# A helical minibinder against the flagellar rod protein FlgC

The surface covered by the binder was formed mainly by two helical stretches of the flagellar basal-body rod protein FlgC, from an unclassified Caulobacter. Methionines, alanines, leucines and a tyrosine ran along this face, bordered by charged side chains. The binder, 77 residues long, lay against it with two helices of its own. All structures and outcomes described here were computed, by predicting each complex and evaluating its interface, and none was measured.

Target sequence, possibly a single domain of the protein: MSKIGHGDGGGAAIAASALRAQQGRMRVIAENMANANSTGSTPGAEPYRRQIPVFEVKDLGEGQGVEMSRVRPDPSPFPKAYEPGHPAADAAGYVLTPNVNGLAEGLDMKQAMRAYEANLNVLENLDAMEKSTLSLLDKT

Starting binder sequence: MDELEKLAEETEKAMLQLMEMARKAEKREKDDDDGPDETSDLKEAARFLVRIWMRLQRLLKRKRKKKKKDKDDEDDE

In each round, a script introduced mutations into the baseline, meaning the best design up to that point, and the variant was compared with that baseline. All mutated residues belonged to the binder.

## The first helix and the far end of the second

Round 1 put histidine in place of Met1 and serine in place of Met21, which weakened predicted affinity. Position 1 had no steady contact with the target in either form. Met21, in the first helix, had packed against target Ala30, Glu31 and Ala34, whereas serine only grazed the alanines. Binder Glu44 also lost its packing on target Met113. Serine was probably too short and polar to cover the alanine patch, although it was not tested alone. The starting design remained the baseline.

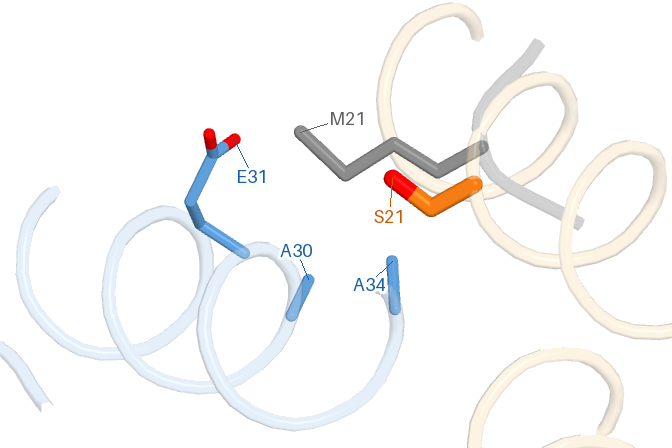
Serine in place of Met21 near target Ala30, Glu31 and Ala34, with the old side chain in gray, the new one in orange and target residues in blue. Each close-up shows one of several predicted models, with close polar atoms joined by dashes; a bond that most other predictions lack is treated as absent in the text.

Round 2 placed tyrosine in place of Leu7, and the predicted consequence for complex formation was a loss. Leucine, early in the first helix, had packed on target Leu19 and Arg20. Tyrosine kept that packing, extended it to target Ala16 and hydrogen-bonded to the backbone of these residues, while binder Leu56 gained contact with target Leu120. The added contacts did not explain the outcome, and leucine was retained.

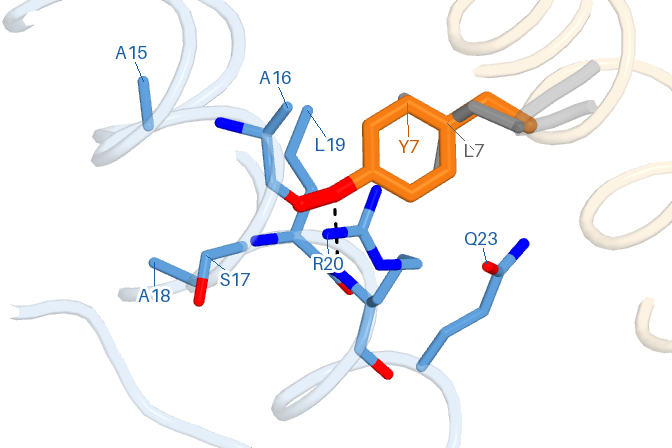
Tyrosine in place of Leu7, with target Ala16, Leu19, Arg20 and their neighbors.

Round 3 introduced isoleucine in place of Lys66, and computed affinity was maintained. Lysine, late in the second helix, had formed a salt bridge with target Glu130 and packed on Leu134. Isoleucine kept only the packing, suggesting that this peripheral charge pair contributed little. The baseline was unchanged.

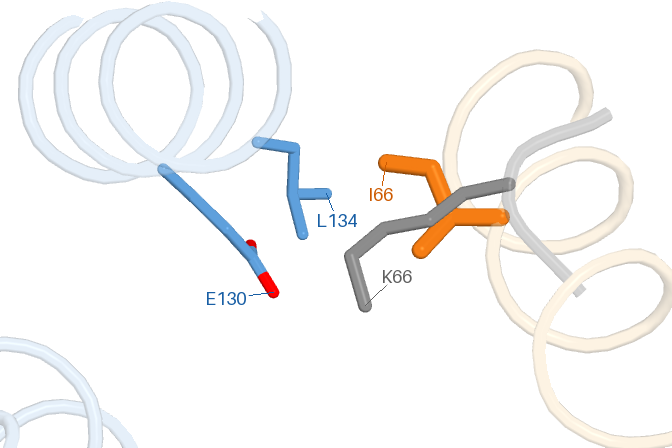
Isoleucine in place of Lys66, beside target Glu130 and Leu134.

With serine in place of Leu7, methionine in place of Asp41 and tyrosine in place of Arg62 in round 4, binding was expected to be poorer. Leu7 had packed on target Leu19 and Arg20, Asp41 had touched target Met33 and paired with Lys110, and Arg62 had paired with target Asp127 and rested on Lys131. The variant could not be placed reliably on the target, so its contacts were unknown and no single mutation could be blamed. It was discarded.

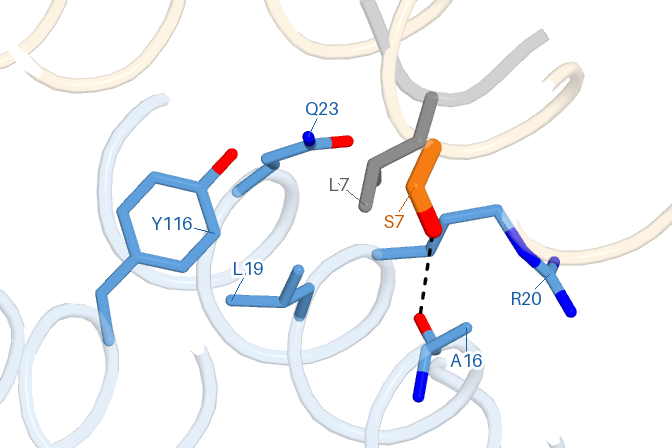
Serine in place of Leu7, shown with target Ala16, Leu19, Arg20, Gln23 and Tyr116.

## The alanine patch and the arginine edge

In the round 5 variant, with leucine in place of Met21, the modelled interaction was strengthened. Leucine packed on the same target residues as methionine: Ala30, Glu31 and Ala34. The contacts therefore offered no direct explanation, but a branched, less flexible side chain may have covered this shallow nonpolar patch at a lower cost in conformational freedom. This variant became the baseline.

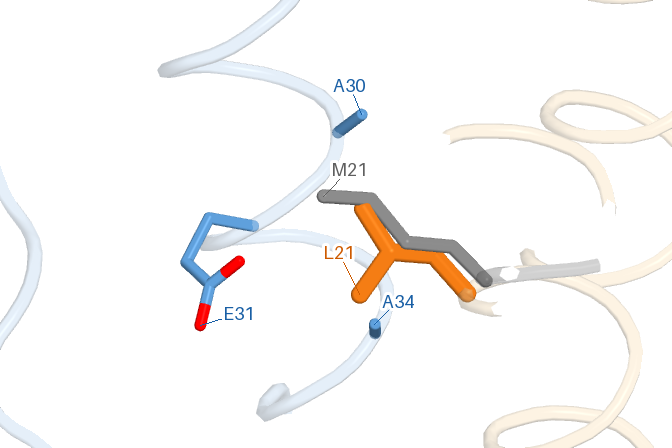
Leucine in place of Met21, alongside target Ala30, Glu31 and Ala34.

Round 6 combined leucine in place of Glu3, aspartate in place of Glu10 and phenylalanine in place of Leu21, and predicted affinity fell. Both glutamates had formed salt bridges with target Arg20, and Glu10 had also made a backbone hydrogen bond with target Gln23. Their replacements made only glancing contact. Phenylalanine kept the partners of Leu21, and binder Gln17 and Leu56 gained packing on target Arg27 and Leu120, respectively. Lost pairing with Arg20 was a plausible cause, since leucine is uncharged and aspartate has less reach than glutamate, but the mutations were not separated. None was kept.

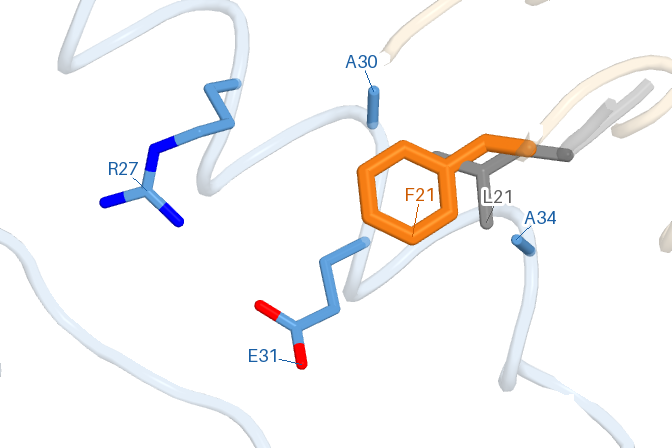
Phenylalanine in place of Leu21, with target Arg27, Ala30, Glu31 and Ala34.

Round 7 brought arginine in place of Glu10 and glutamate in place of Lys24, with a large predicted loss in complex formation. Arg10 still lay against target Arg20, but the salt bridge and the hydrogen bond with target Gln23 were gone, and like charges now met. Glu24 lost the hydrogen bond that lysine had made with target Asn35. Either charge reversal could have contributed, and the baseline stood.

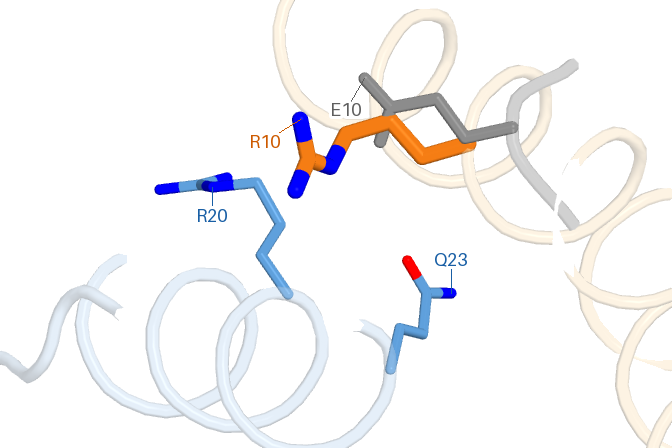
Arginine in place of Glu10, next to target Arg20 and Gln23.

## The second helix along the nonpolar face

Round 8 tested isoleucine in place of Lys24, glutamate in place of Leu42 and tyrosine in place of Phe48, and computed affinity worsened sharply. Lys24 had hydrogen-bonded to target Asn35. Leu42 had packed on target Ala30, Met33 and Ala34, and Phe48 on target Met26, Met113, Tyr116 and Glu117. No dependable binding arrangement emerged for the variant, which was dropped. Burying a charge or a hydroxyl on this largely nonpolar surface may have been costly, but that remained conjecture.

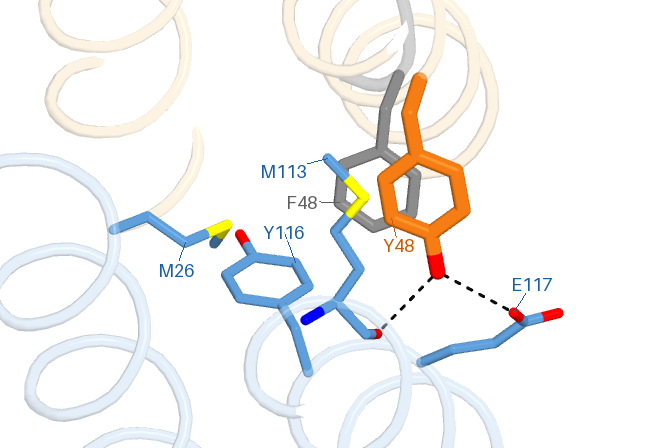
Tyrosine in place of Phe48, shown with target Met26, Met113, Tyr116 and Glu117.

With glycine in place of Glu38 in round 9, binding was expected to be weaker. Glutamate, near the beginning of the second helix, had packed on target Met33 and Ala36 without forming a salt bridge. Glycine made no steady contact and may also have loosened the helix. The position appeared to need a side chain with some reach, and glycine was not adopted.

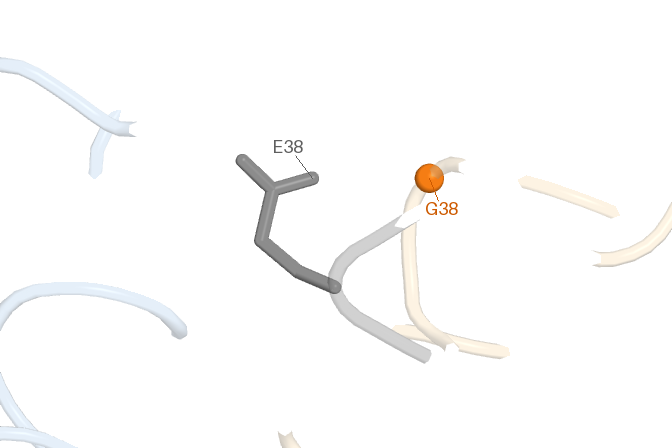
Glycine in place of Glu38, with the old binder laid onto the new pose and no target residue close enough to be drawn.

In the round 10 variant, carrying asparagine in place of Arg55, the modelled interaction was greatly weakened. Arginine had formed salt bridges with target Glu117 and Glu124, hydrogen-bonded to Asn121 and packed on Leu120. The shorter, neutral asparagine held none of these. Farther along the helix, binder Leu59 and Arg62 lost their contacts with target Asp127, and Lys63 its salt bridge with target Glu130. Arg55 thus seemed to anchor this whole end of the helix, and it was retained.

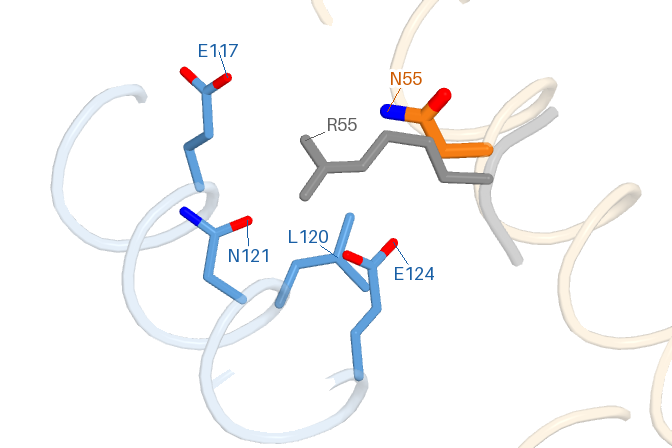
Asparagine in place of Arg55, with target Glu117, Leu120, Asn121 and Glu124.

## Around the target methionines

Round 11 paired phenylalanine in place of Ala14 with methionine in place of Glu38, and predicted affinity improved. Alanine, midway along the first helix, had touched target Gln23 and Arg27, and the larger ring also reached Met26. Met38 packed on target Met33 and Gly102, where glutamate had packed on Met33 and Ala36. Binder Leu18 lost contact with target Ala30. Both mutations set nonpolar bulk against a target methionine, which probably helped, although their shares could not be separated. Both entered the baseline.

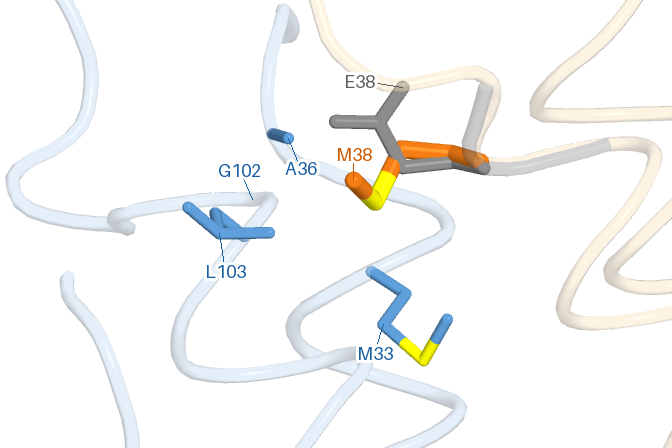
Methionine in place of Glu38, near target Met33, Ala36, Gly102 and Leu103.

Round 12 added leucine in place of Ala25, methionine in place of Leu49 and isoleucine in place of Lys66, for a predicted gain in complex formation. Leu25 packed on target Ala34, which alanine had only brushed. Met49 kept the contact with target Met26 and extended to Gln23. Ile66 gave up the salt bridge with target Glu130 and had no steady partner. Binder Leu21, Lys24 and Arg28 also lost contacts with target Glu31, Asn35 and Ser38, respectively. Because Ile66 alone had made little difference in round 3, the added packing at position 25, position 49 or both was the likelier cause. All three mutations were carried forward.

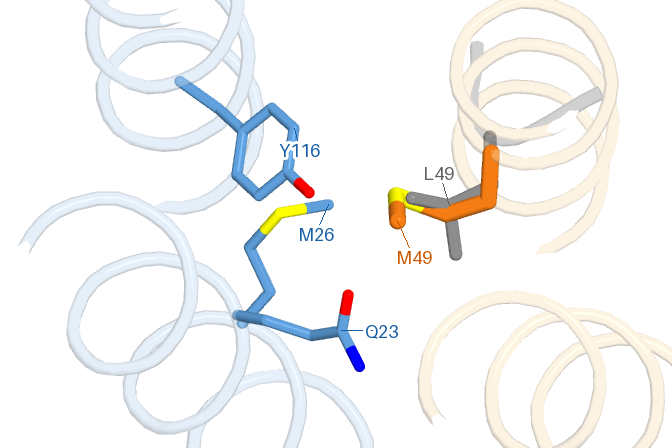
Methionine in place of Leu49, beside target Gln23, Met26 and Tyr116.

## The rim and the middle of the interface

Round 13 introduced threonine in place of Ala45 and serine in place of Arg62, and computed affinity stayed about level. Threonine kept the packing on target Met109 and added Met113, which binder Glu44 ceased to touch. Arg62 had paired with target Asp127 but also lay against the like-charged Lys131. Serine hydrogen-bonded to Asp127 instead, and binder Lys63 gained packing there. Relief of repulsion may have offset the lost salt bridge. Neither mutation was taken up.

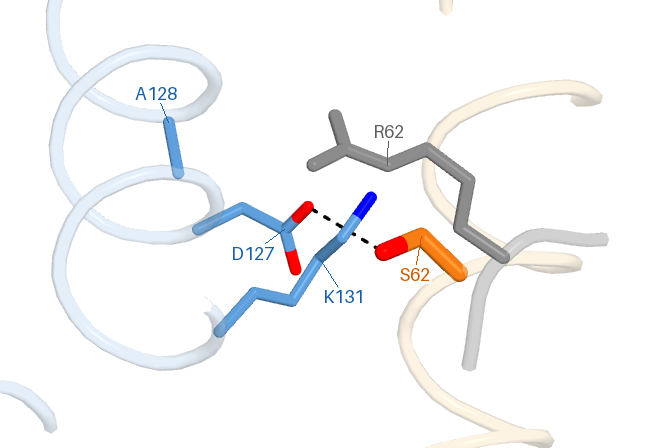
Serine in place of Arg62, with target Asp127, Ala128 and Lys131.

With methionine in place of Glu3, lysine in place of Asp32 and glutamate in place of Arg64 in round 14, binding was expected to be comparable. Position 3 exchanged its salt bridge with target Arg20 for packing on Ala16. Positions 32, in the loop, and 64, in the second helix, had no steady target contact before or after. The Glu3 salt bridge therefore appeared dispensable, at least with Glu10 present. The baseline was kept.

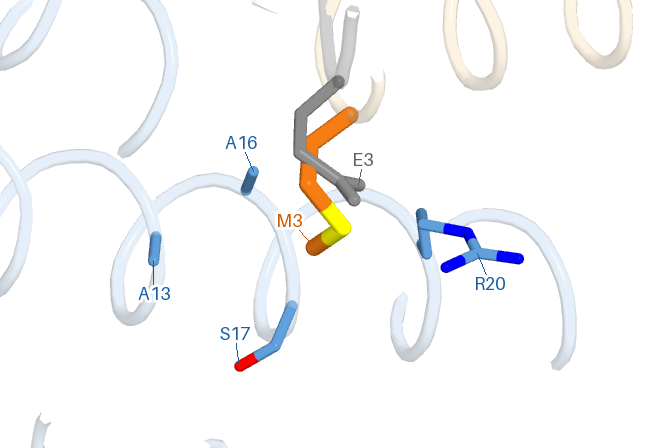
Methionine in place of Glu3, near target Ala13, Ala16, Ser17 and Arg20.

In the round 15 variant, with glutamate in place of Gln17, valine in place of Leu60 and valine in place of Asp76, the modelled interaction was preserved. Glu17 formed a salt bridge with target Arg27, on which glutamine had packed, while positions 60 and 76 remained without steady contacts. Binder Leu59 gained packing on target Leu123 and binder Lys69 paired with target Asp138, but Met49 lost target Gln23. The new charge pairs brought no evident net benefit, perhaps because water competed for them, and the variant was set aside.

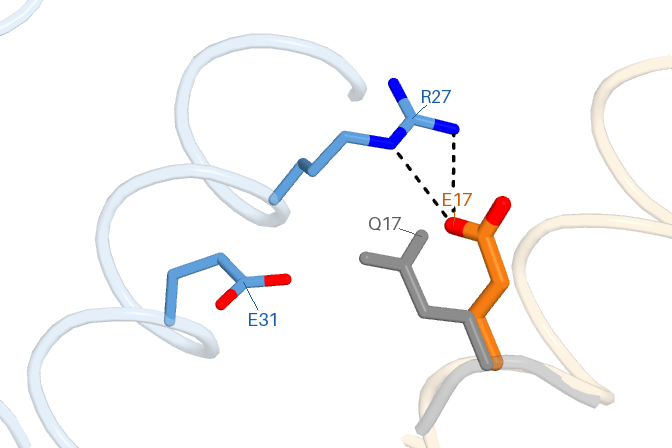
Glutamate in place of Gln17, beside target Arg27 and Glu31.

Round 16 combined methionine in place of Glu10, tryptophan in place of Leu42 and isoleucine in place of Glu44, and predicted affinity dropped steeply. Met10 kept the backbone hydrogen bond with target Gln23 but lost the salt bridge and packing with Arg20. Ile44 lost the salt bridge with target Lys110 and scarcely reached Met113, on which glutamate had packed. Trp42 added target Ala34 to leucine's partners, Ala30 and Met33. Binder Phe14 gained target Ala30, but Leu21, Leu25 and Met38 lost target Ala30, Ala34 and Ala36, respectively. The indole may have crowded out its neighbors, although the lost charge pairs could equally have mattered. The variant was discarded.

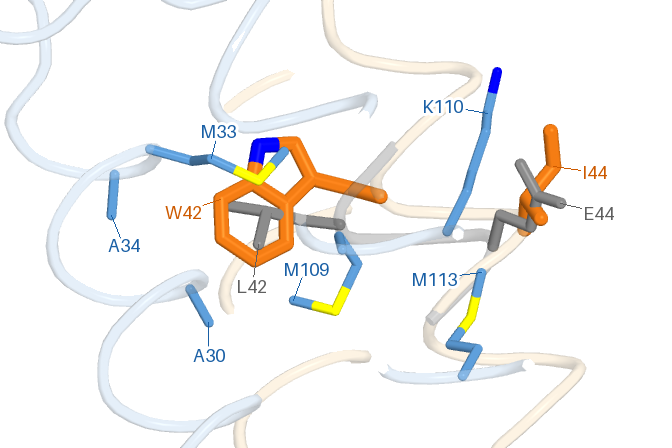
Tryptophan in place of Leu42 and isoleucine in place of Glu44, with target Ala30, Met33, Ala34, Met109, Lys110 and Met113.

## The resulting interface

The best design was the baseline established in round 12, which differed from the start by Phe14, Leu21, Leu25, Met38, Met49 and Ile66. Its predicted binding was far better than that of the starting design, and its interface was modelled with confidence.

Final binder sequence: MDELEKLAEETEKFMLQLMELARKLEKREKDDDDGPDMTSDLKEAARFMVRIWMRLQRLLKRKRKIKKKDKDDEDDE

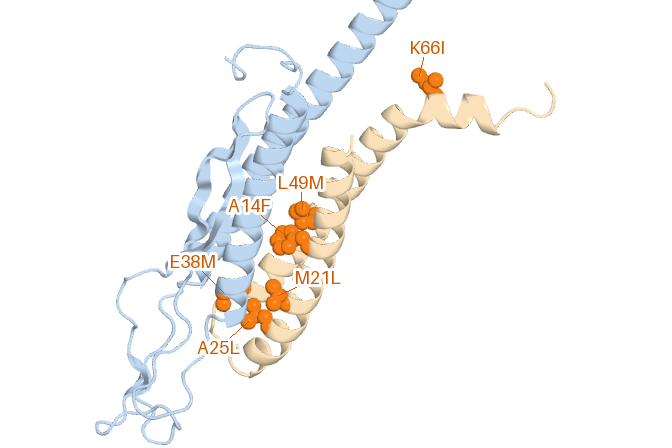
The whole final complex, with the target in pale blue, the binder in pale orange and side chains that differ from the start as orange spheres.

The predictions favored nonpolar coverage of the target's methionines and alanines. Leucine at binder position 21 suited target Ala30 and Ala34. Phe14 and Met49 lay on target Met26, Met38 on Met33 and Leu25 on Ala34, although these were favored only in combinations. Leu7, Leu42, Phe48 and Ile52 completed the packing, the last of them untested.

Among charged positions, the clearest preference was for a long, positive side chain, arginine, at binder position 55, facing target Glu117 and Glu124. Glu10 opposite target Arg20 also seemed worth keeping, as did Asp41 and Glu44 opposite target Lys110, though these were changed only alongside other residues. Peripheral salt bridges from binder positions 3, 62 and 66 appeared replaceable.

The predictions disfavored tyrosine at binder position 7, glycine at 38 and asparagine at 55. On the weaker evidence of combined mutations, they also argued against serine at 21, a positive charge at 10, and either a negative charge or a bulky ring at 42.